Q: How does a binder grip a surface that mixes aromatic rings, exposed backbone and flexible, positively charged side chains? That is the problem at this site on a YdhG-like domain-containing protein from Bacteroidota.

The target sequence: MAELKTKPENVDIKAFIDALPDEQRDDCNYLLKTMQKITGEKPEFWTGGMIGFGRYTYQGKTCSGEWFPLGFSPRKNYLSIYLLGYIDESDPLLTNLGKFKAGKGCLNIKRLSDIDKPVLEQIIKNNNKK

The starting nanobody: EVQLQASGGGFVQPGGSLRLSCAASGSTDSINLVGWFRQAPGKEREFVSAIGWGVGDYSYYADSVKGRFTISRDNSKNTVYLQMNSLRAEDTATYYCAPSFGGDRPSRFDYWGQGTQVTVSS

Predicted structure:
């Protein structure tokens, strides 16, 4: 029976980020350094084109392997920041974050200049303690 | 909320081709991957192919379909396609598309809609 195995991939993260448009490149470099500093985890490139910090294992019906508890990916016109668990928009940190859209397990941000970086850093720190 | 609708199934002779569509609506910016899965009568669901929604070209295939099936996406239509060539009798199944999400078990393809039937018979 076939299943999708999720895992870290051997992709040059610096090259991937360097190929982005300037504004996305700067924002992604910030997230890369900040998430690595807060978590102490080396950034890894993951199945589906995402950059993650840390690992855990899981077993599903049609998909299994390893995944990450914290990460981000650039999208065409925004950045996705991936967190553990449901996004509670009533959280005081999120009400003070700035301009974002909540998705399932993610915060979608057009540019980091639209949000309060210290608040984002505290959100990442709180996610890391989970 | 995200909704995915699979379509494009039909009857085809061995060696033939079909293209399946998976139209996404709702909060599609939460999607990390879209996967195609299939289930034949009396068998368990199995992975067919998946594509990433981030930047870059990240497509994945089960060994049984590599070289015959091609997954692609059209971002302007929020639609994922599965081009199925050189179809075989063993490809007969109901085909489903499903999303995966963010950092909390995002490769969990648990939110299935209606499937589309593909029947390959001589």
């Amino acid at each position: 029976m076939a299943e999708l195995k999720t895992k870290p991939e051997n992709v040059d993260i610096k090259a991937f980020i360097d190929a982005l448009p300037d504004e996305q490149r700067d924002d992604c470099n910030y997230l890369l350094k900040t998430m690595q500093k807060i978590t102490g985890e080396k950034p890894e490139f993951w199945t589906g084109g995402m950059i993650g910090f840390g690992r855990y294992t899981y077993q599903g019906k049609t998909c299994s392997g390893e995944w990450f508890p914290l990460g981000f990916s650039p999208r065409k016109n925004y950045l996705s920041i991936y967190l553990l668990g449901y996004i509670d928009e009533s959280d005081p940190l999120l009400t003070n974050l700035g301009k974002f859209k909540a998705g399932k397990g993610c915060l979608n941000i057009k540019r980091l200049s639209d949000i309060d970086k210290p608040v984002l850093e505290q959100i990442i720190k709180n996610n890391n303690k989970k | 909320e995200v909704q995915l609708q699979a379509s494009g199934g039909g009857f085809v002779q061995p060696g033939g081709s079909l293209r399946l569509s998976c139209a996404a609506s709702g909060s599609t910016d939460s999607i990390n991957l879209v996967g195609w899965f299939r289930q034949a009568p009396g068998k368990e669901r199995e992975f067919v192919s998946a594509i990433g929604w981030g930047v870059g070209d990240y497509s994945y295939y089960a060994d049984s379909v590599k070289g015959r099936f091609t997954i692609s996406r059209d971002n302007s239509k929020n639609t994922v396609y599965l081009q199925m060539n050189s179809l075989r009798a063993e490809d007969t199944a109901t085909y489903y598309c499903a999303p995966s999400f963010g950092g909390d078990r995002p490769s969990r393809f648990d939110y299935w809609g209606q499937g589309t039937q593909v029947t390959v018979s001589s």

A: It has to cover the greasy patches while giving any buried polar group a partner. All structures and binding outcomes here are computed, not measured. Numbering runs sequentially along each chain, with no antibody scheme, and each round edits the baseline, the best design so far.

Q: The binder's D104, in CDR3, rests on target G85. What does D104Y do?

A: Computed binding goes down. The tyrosine only grazes target W67 and K104, the pose shifts, and binder D29, N32 and F37 lose packing. The ring seems poorly accommodated in this version of the loop.

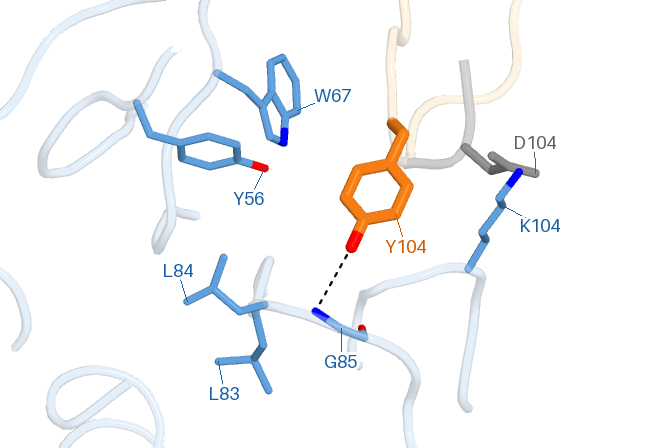
D104Y near target W67, G85 and K104, with the old side chain gray, the new one orange and target residues blue. Throughout, dashed lines are the polar contacts of just the one model drawn; the description keeps to bonds found in a majority of the models.

Q: And D104F, replacing the same aspartate beside target G85?

A: This is expected to be a much weaker binder. No reliable pose emerges, so contacts cannot explain the drop.

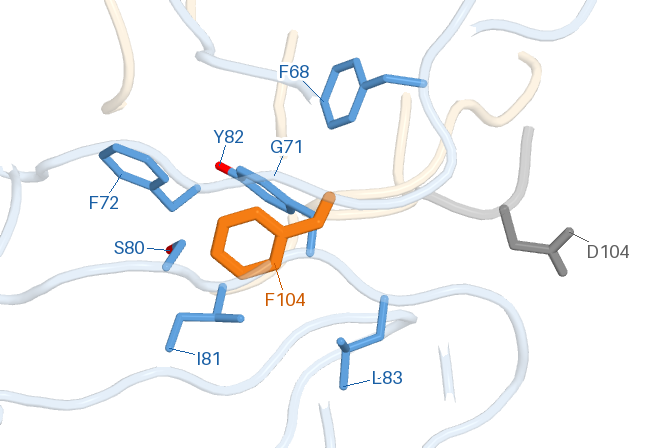
D104F laid onto the baseline pose, with target F68, F72 and Y82.

Q: Binder V55, in CDR2, touches target P74 and R75, while F101, in CDR3, touches target K104. What about V55L/F101L?

A: Computed binding falls. The pose moves, L55 meets target F16, and L101 finds no lasting partner. Either edit could be responsible.

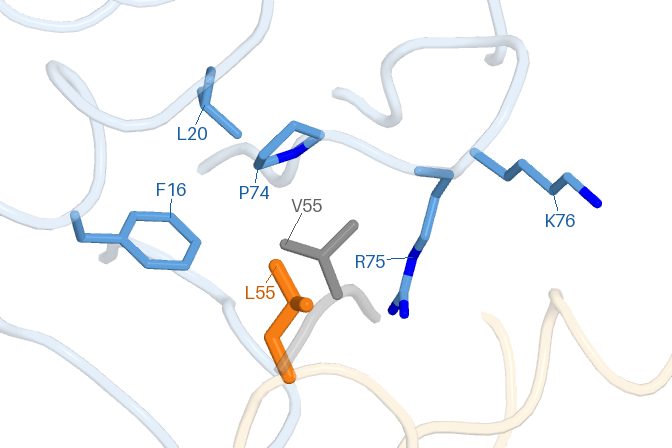
V55L with target F16, P74 and R75.

Q: The binder's S107, in CDR3, hydrogen-bonds to target Y58 and lies against it and C63. How does S107L fare?

A: Computed binding goes up sharply, and this becomes the baseline. Leucine packs against target T6, C63 and W67, while binder D104 gains a salt bridge to target K104. Filling this largely nonpolar spot probably outweighs the lost hydrogen bond.

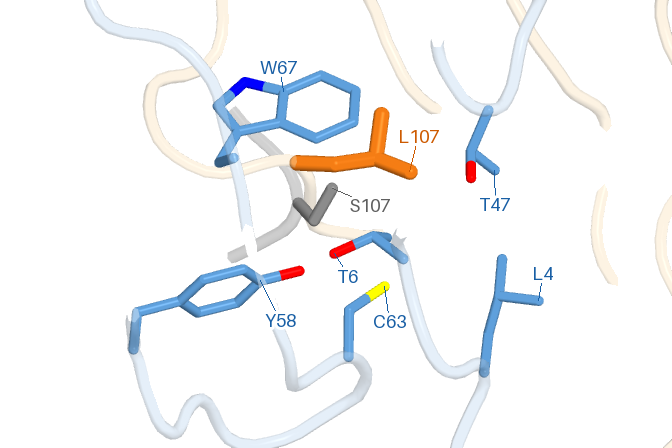
S107L among target T6, Y58, C63 and W67.

Q: What of Y58E/G103L? Binder Y58, in CDR2, covers target F45 and G49, and G103, in CDR3, skims target Y82 and K104 through C106.

A: A much weaker binder is expected. E58 hardly reaches target F45, L103 meets target C106, and the salt bridge disappears. Lost aromatic packing and a crowded loop are both plausible causes.

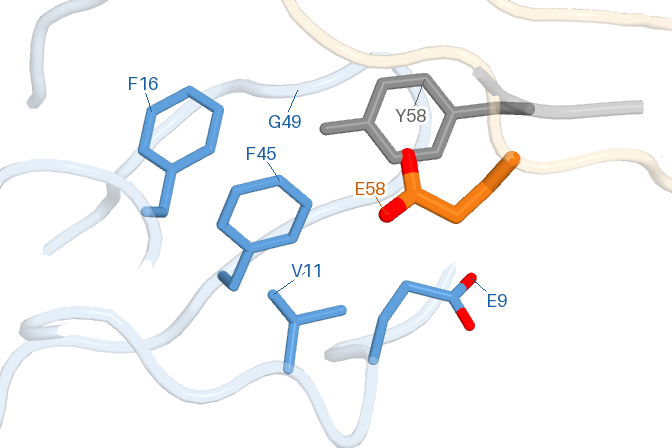
Y58E near target V11, F45 and G49.

Q: In CDR1, the binder's I31 hydrogen-bonds through its backbone to target R75. What happens with I31L?

A: Computed binding is essentially unchanged, and the baseline stays. Leucine keeps that bond, as suits a contact made by the main chain.

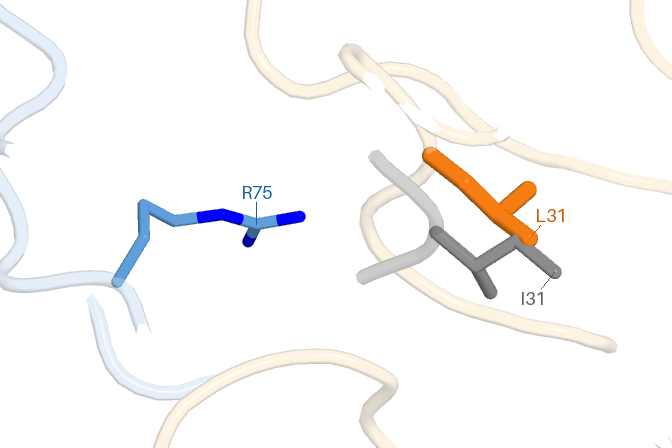
I31L beside target R75.

Q: Binder D29, also in CDR1, makes a backbone bond to target R75 too. And D29I?

A: It is expected to be a weaker binder. Isoleucine packs on target K76, N77 and Y78, but the pose shifts and binder I31 loses its bond to R75. The new packing apparently cannot replace the polar attachments.

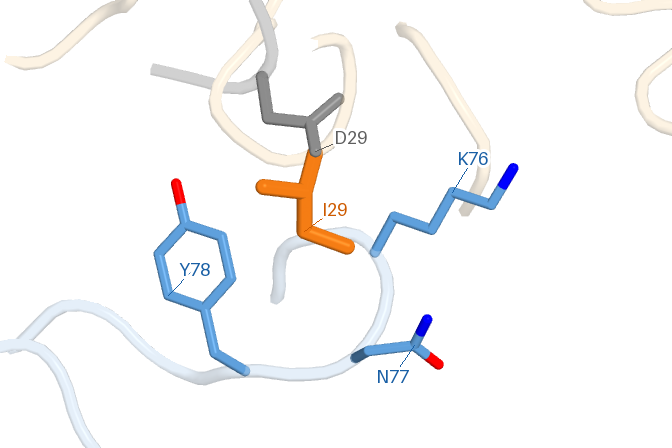
D29I with target K76, N77 and Y78.

Q: In CDR3, binder R105 lies on target Y82, and P106 on target Y58 and W67. What does R105Q/P106K give?

A: Computed binding goes down. Q105 gains a backbone bond to target Y56 and K106 still touches target Y58, but neither packs on Y82 or W67. Removing proline may also loosen the loop.

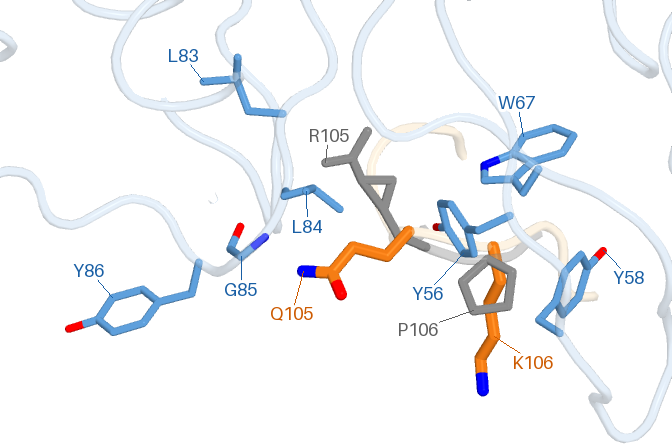
R105Q/P106K near target Y56, Y58 and W67.

Q: How about S30L/R105Y? Binder S30, in CDR1, brushes target R75 and Y78, and R105 rests on target Y82.

A: The pair is expected to bind more weakly. L30 scarcely touches target Y78, whereas Y105 packs widely, including on target W67, F68 and Y82, and bonds to the backbone of F68 and P69. Binder D29 and I31 both lose their bonds to target R75, which may cost more than the ring adds.

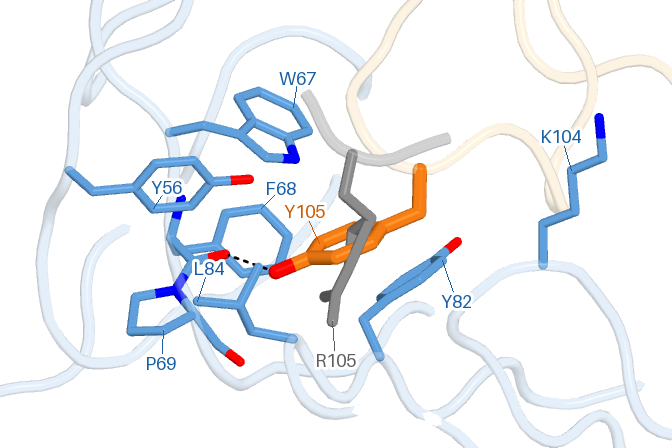
R105Y among target W67, F68, P69 and Y82.

Q: Binder L33, in CDR1, sits on target G48, and G54, in CDR2, has no consistent contact. What follows from L33M/G54S?

A: Computed binding drops. M33 stays on G48, and S54 just reaches target R75 and K76. Binder N32 loses its packing on G48, and framework F47 its backbone bond to target A2, suggesting a disturbed fit.

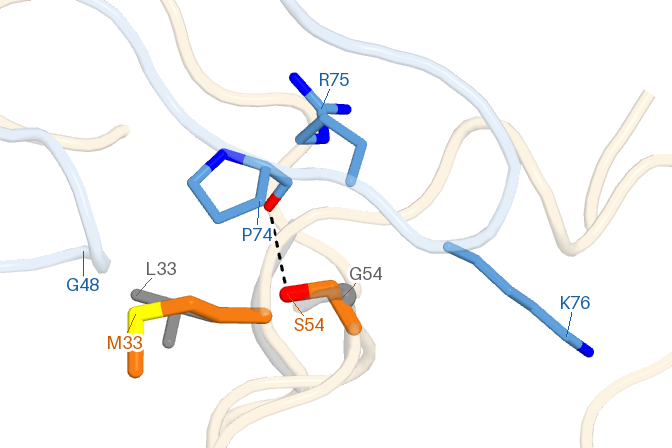
L33M/G54S with target G48, R75 and K76.

Q: The binder's L107 packs against target T6, C63 and W67. What does L107W do?

A: Down goes computed binding. Tryptophan keeps those partners and adds target L4, but binder R105 and P106 come off target Y82 and W67, respectively. The larger ring probably displaces its neighbours.

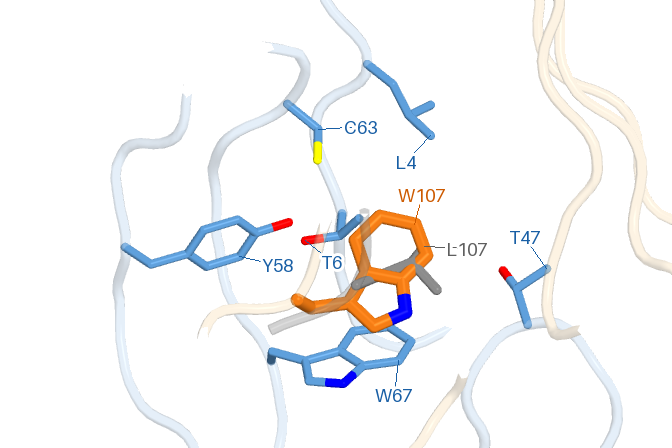
L107W among target L4, T6, C63 and W67.

Q: Binder G102, in CDR3, lightly touches target M50 and Y82. And G102V?

A: Computed binding holds about level, so the edit is not kept. Valine packs on target M50 and R75. There seems to be room for it, but little to gain.

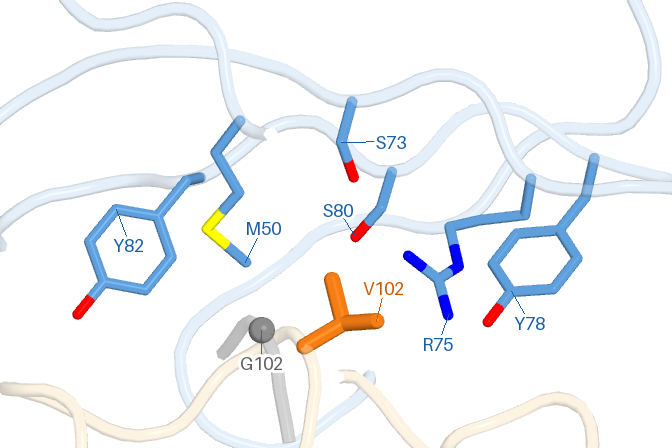
G102V near target M50, R75 and Y82.

Q: Binder Y111, at the end of CDR3, has no stable target contact in this baseline. What about Y111H?

A: A weaker binder is expected. Histidine makes no stable contact either, so the interface offers no explanation.

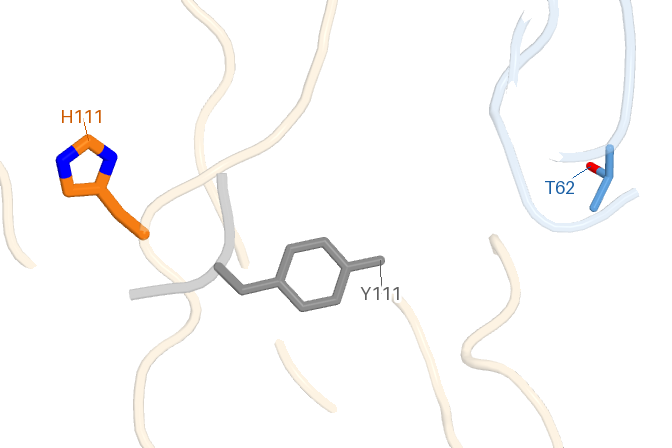
Y111H with target T62.

Q: The binder's V55 now only grazes target P74. How does V55Y do?

A: Computed binding declines. Tyrosine reaches target L20, P21, Q24, R75 and K76 and bonds to the K76 backbone, but binder D29, N32 and F37 lose contacts. Fitting in a larger residue may pull the binder away elsewhere.

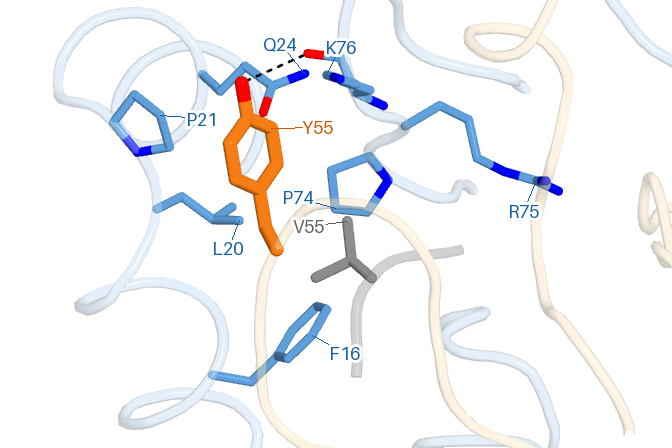
V55Y among target L20, P21, Q24, R75 and K76.

Q: What about I31N/G103H, given binder I31's backbone bond to target R75 and G103's light contact around target Y82 and C106?

A: Computed binding goes down steeply. N31 loses its hold on the target. H103 packs on target Y82 and C106 and bonds to the K104 backbone, while binder Y60 loses its bond to target E9. Both variants that replace G103 fare badly, hinting at limited room, but each carries a second edit.

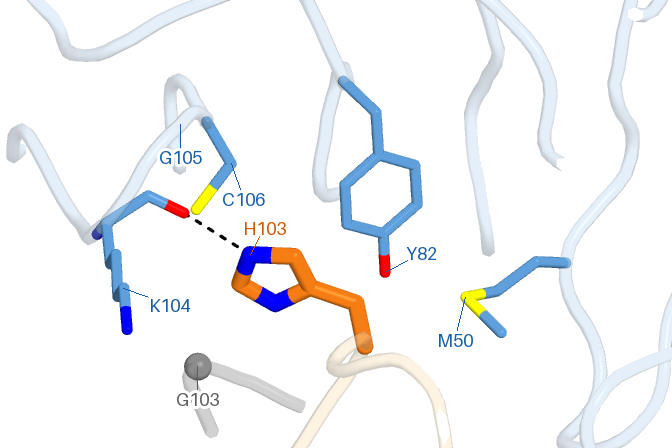
G103H near target Y82, K104 and C106.

Q: Binder L33 touches target G48, and binder Y58 covers target F45 and G49. What comes of L33Y/Y58L?

A: It is expected to be a far weaker binder. Y33 hydrogen-bonds to target T47, L58 meets target E9 instead of F45 and G49, and binder Y60 loses its bond to E9. As with glutamate at 58, the missing flat ring is a suspect, though the other edit may contribute.

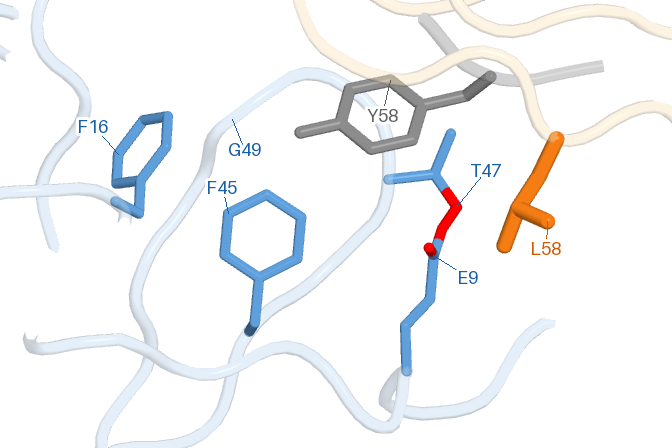
Y58L with target E9, F45 and G49.

Q: Binder S30 brushes target R75 and Y78, and D104 forms a salt bridge with target K104. What does S30D/D104Y do?

A: Computed binding goes up, making this the baseline. D30 hydrogen-bonds to target Y78 and N108. Y104 packs on target K104 and makes a backbone bond to W67, while binder F101 and Y111 also settle onto that lysine. Aromatic rings around its long side chain may compensate for the salt bridge. D104Y alone lowers computed binding in the starting design, so its partner edit or L107 may change the context, and neither new edit can take sole credit.

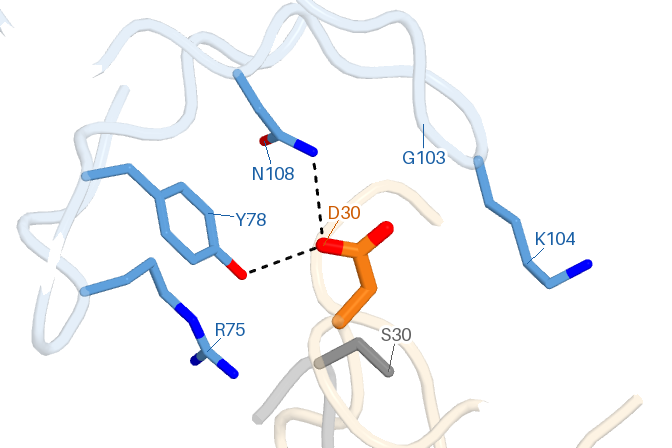
S30D near target R75, Y78 and N108.

Q: Which design is best overall?

A: The one carrying S30D/D104Y/S107L, which has a confidently predicted interface and is expected to be a much stronger binder than the start.

Its sequence: EVQLQASGGGFVQPGGSLRLSCAASGSTDDINLVGWFRQAPGKEREFVSAIGWGVGDYSYYADSVKGRFTISRDNSKNTVYLQMNSLRAEDTATYYCAPSFGGYRPLRFDYWGQGTQVTVSS

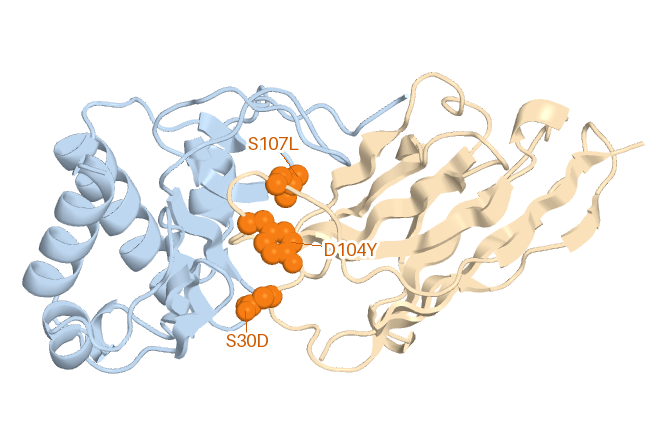
The final complex, with the target pale blue, the binder pale orange and the changed side chains as orange spheres.

Q: What does this target want from a binder?

A: The predictions most clearly favor a medium-sized hydrophobic residue at binder 107, against target C63 and W67, where leucine beats both serine and tryptophan. They also favor aspartate at 30, bonding to target Y78 and N108, together with tyrosine at 104 on target K104.

The favored design keeps the backbone bonds from binder D29 and I31 to target R75, an aromatic residue at 58 over target F45 and G49, and binder R105 and P106 against the target's aromatic rings. Binder F47, Y60 and F109 all pack on target L4, though no edit tests them.

The predictions argue against enlarging binder 55, putting isoleucine at 29 or histidine at 111 and, less certainly, adding bulk at 103. Above all, they discourage gaining contacts at one position by sacrificing those that hold the rest of the binder in place.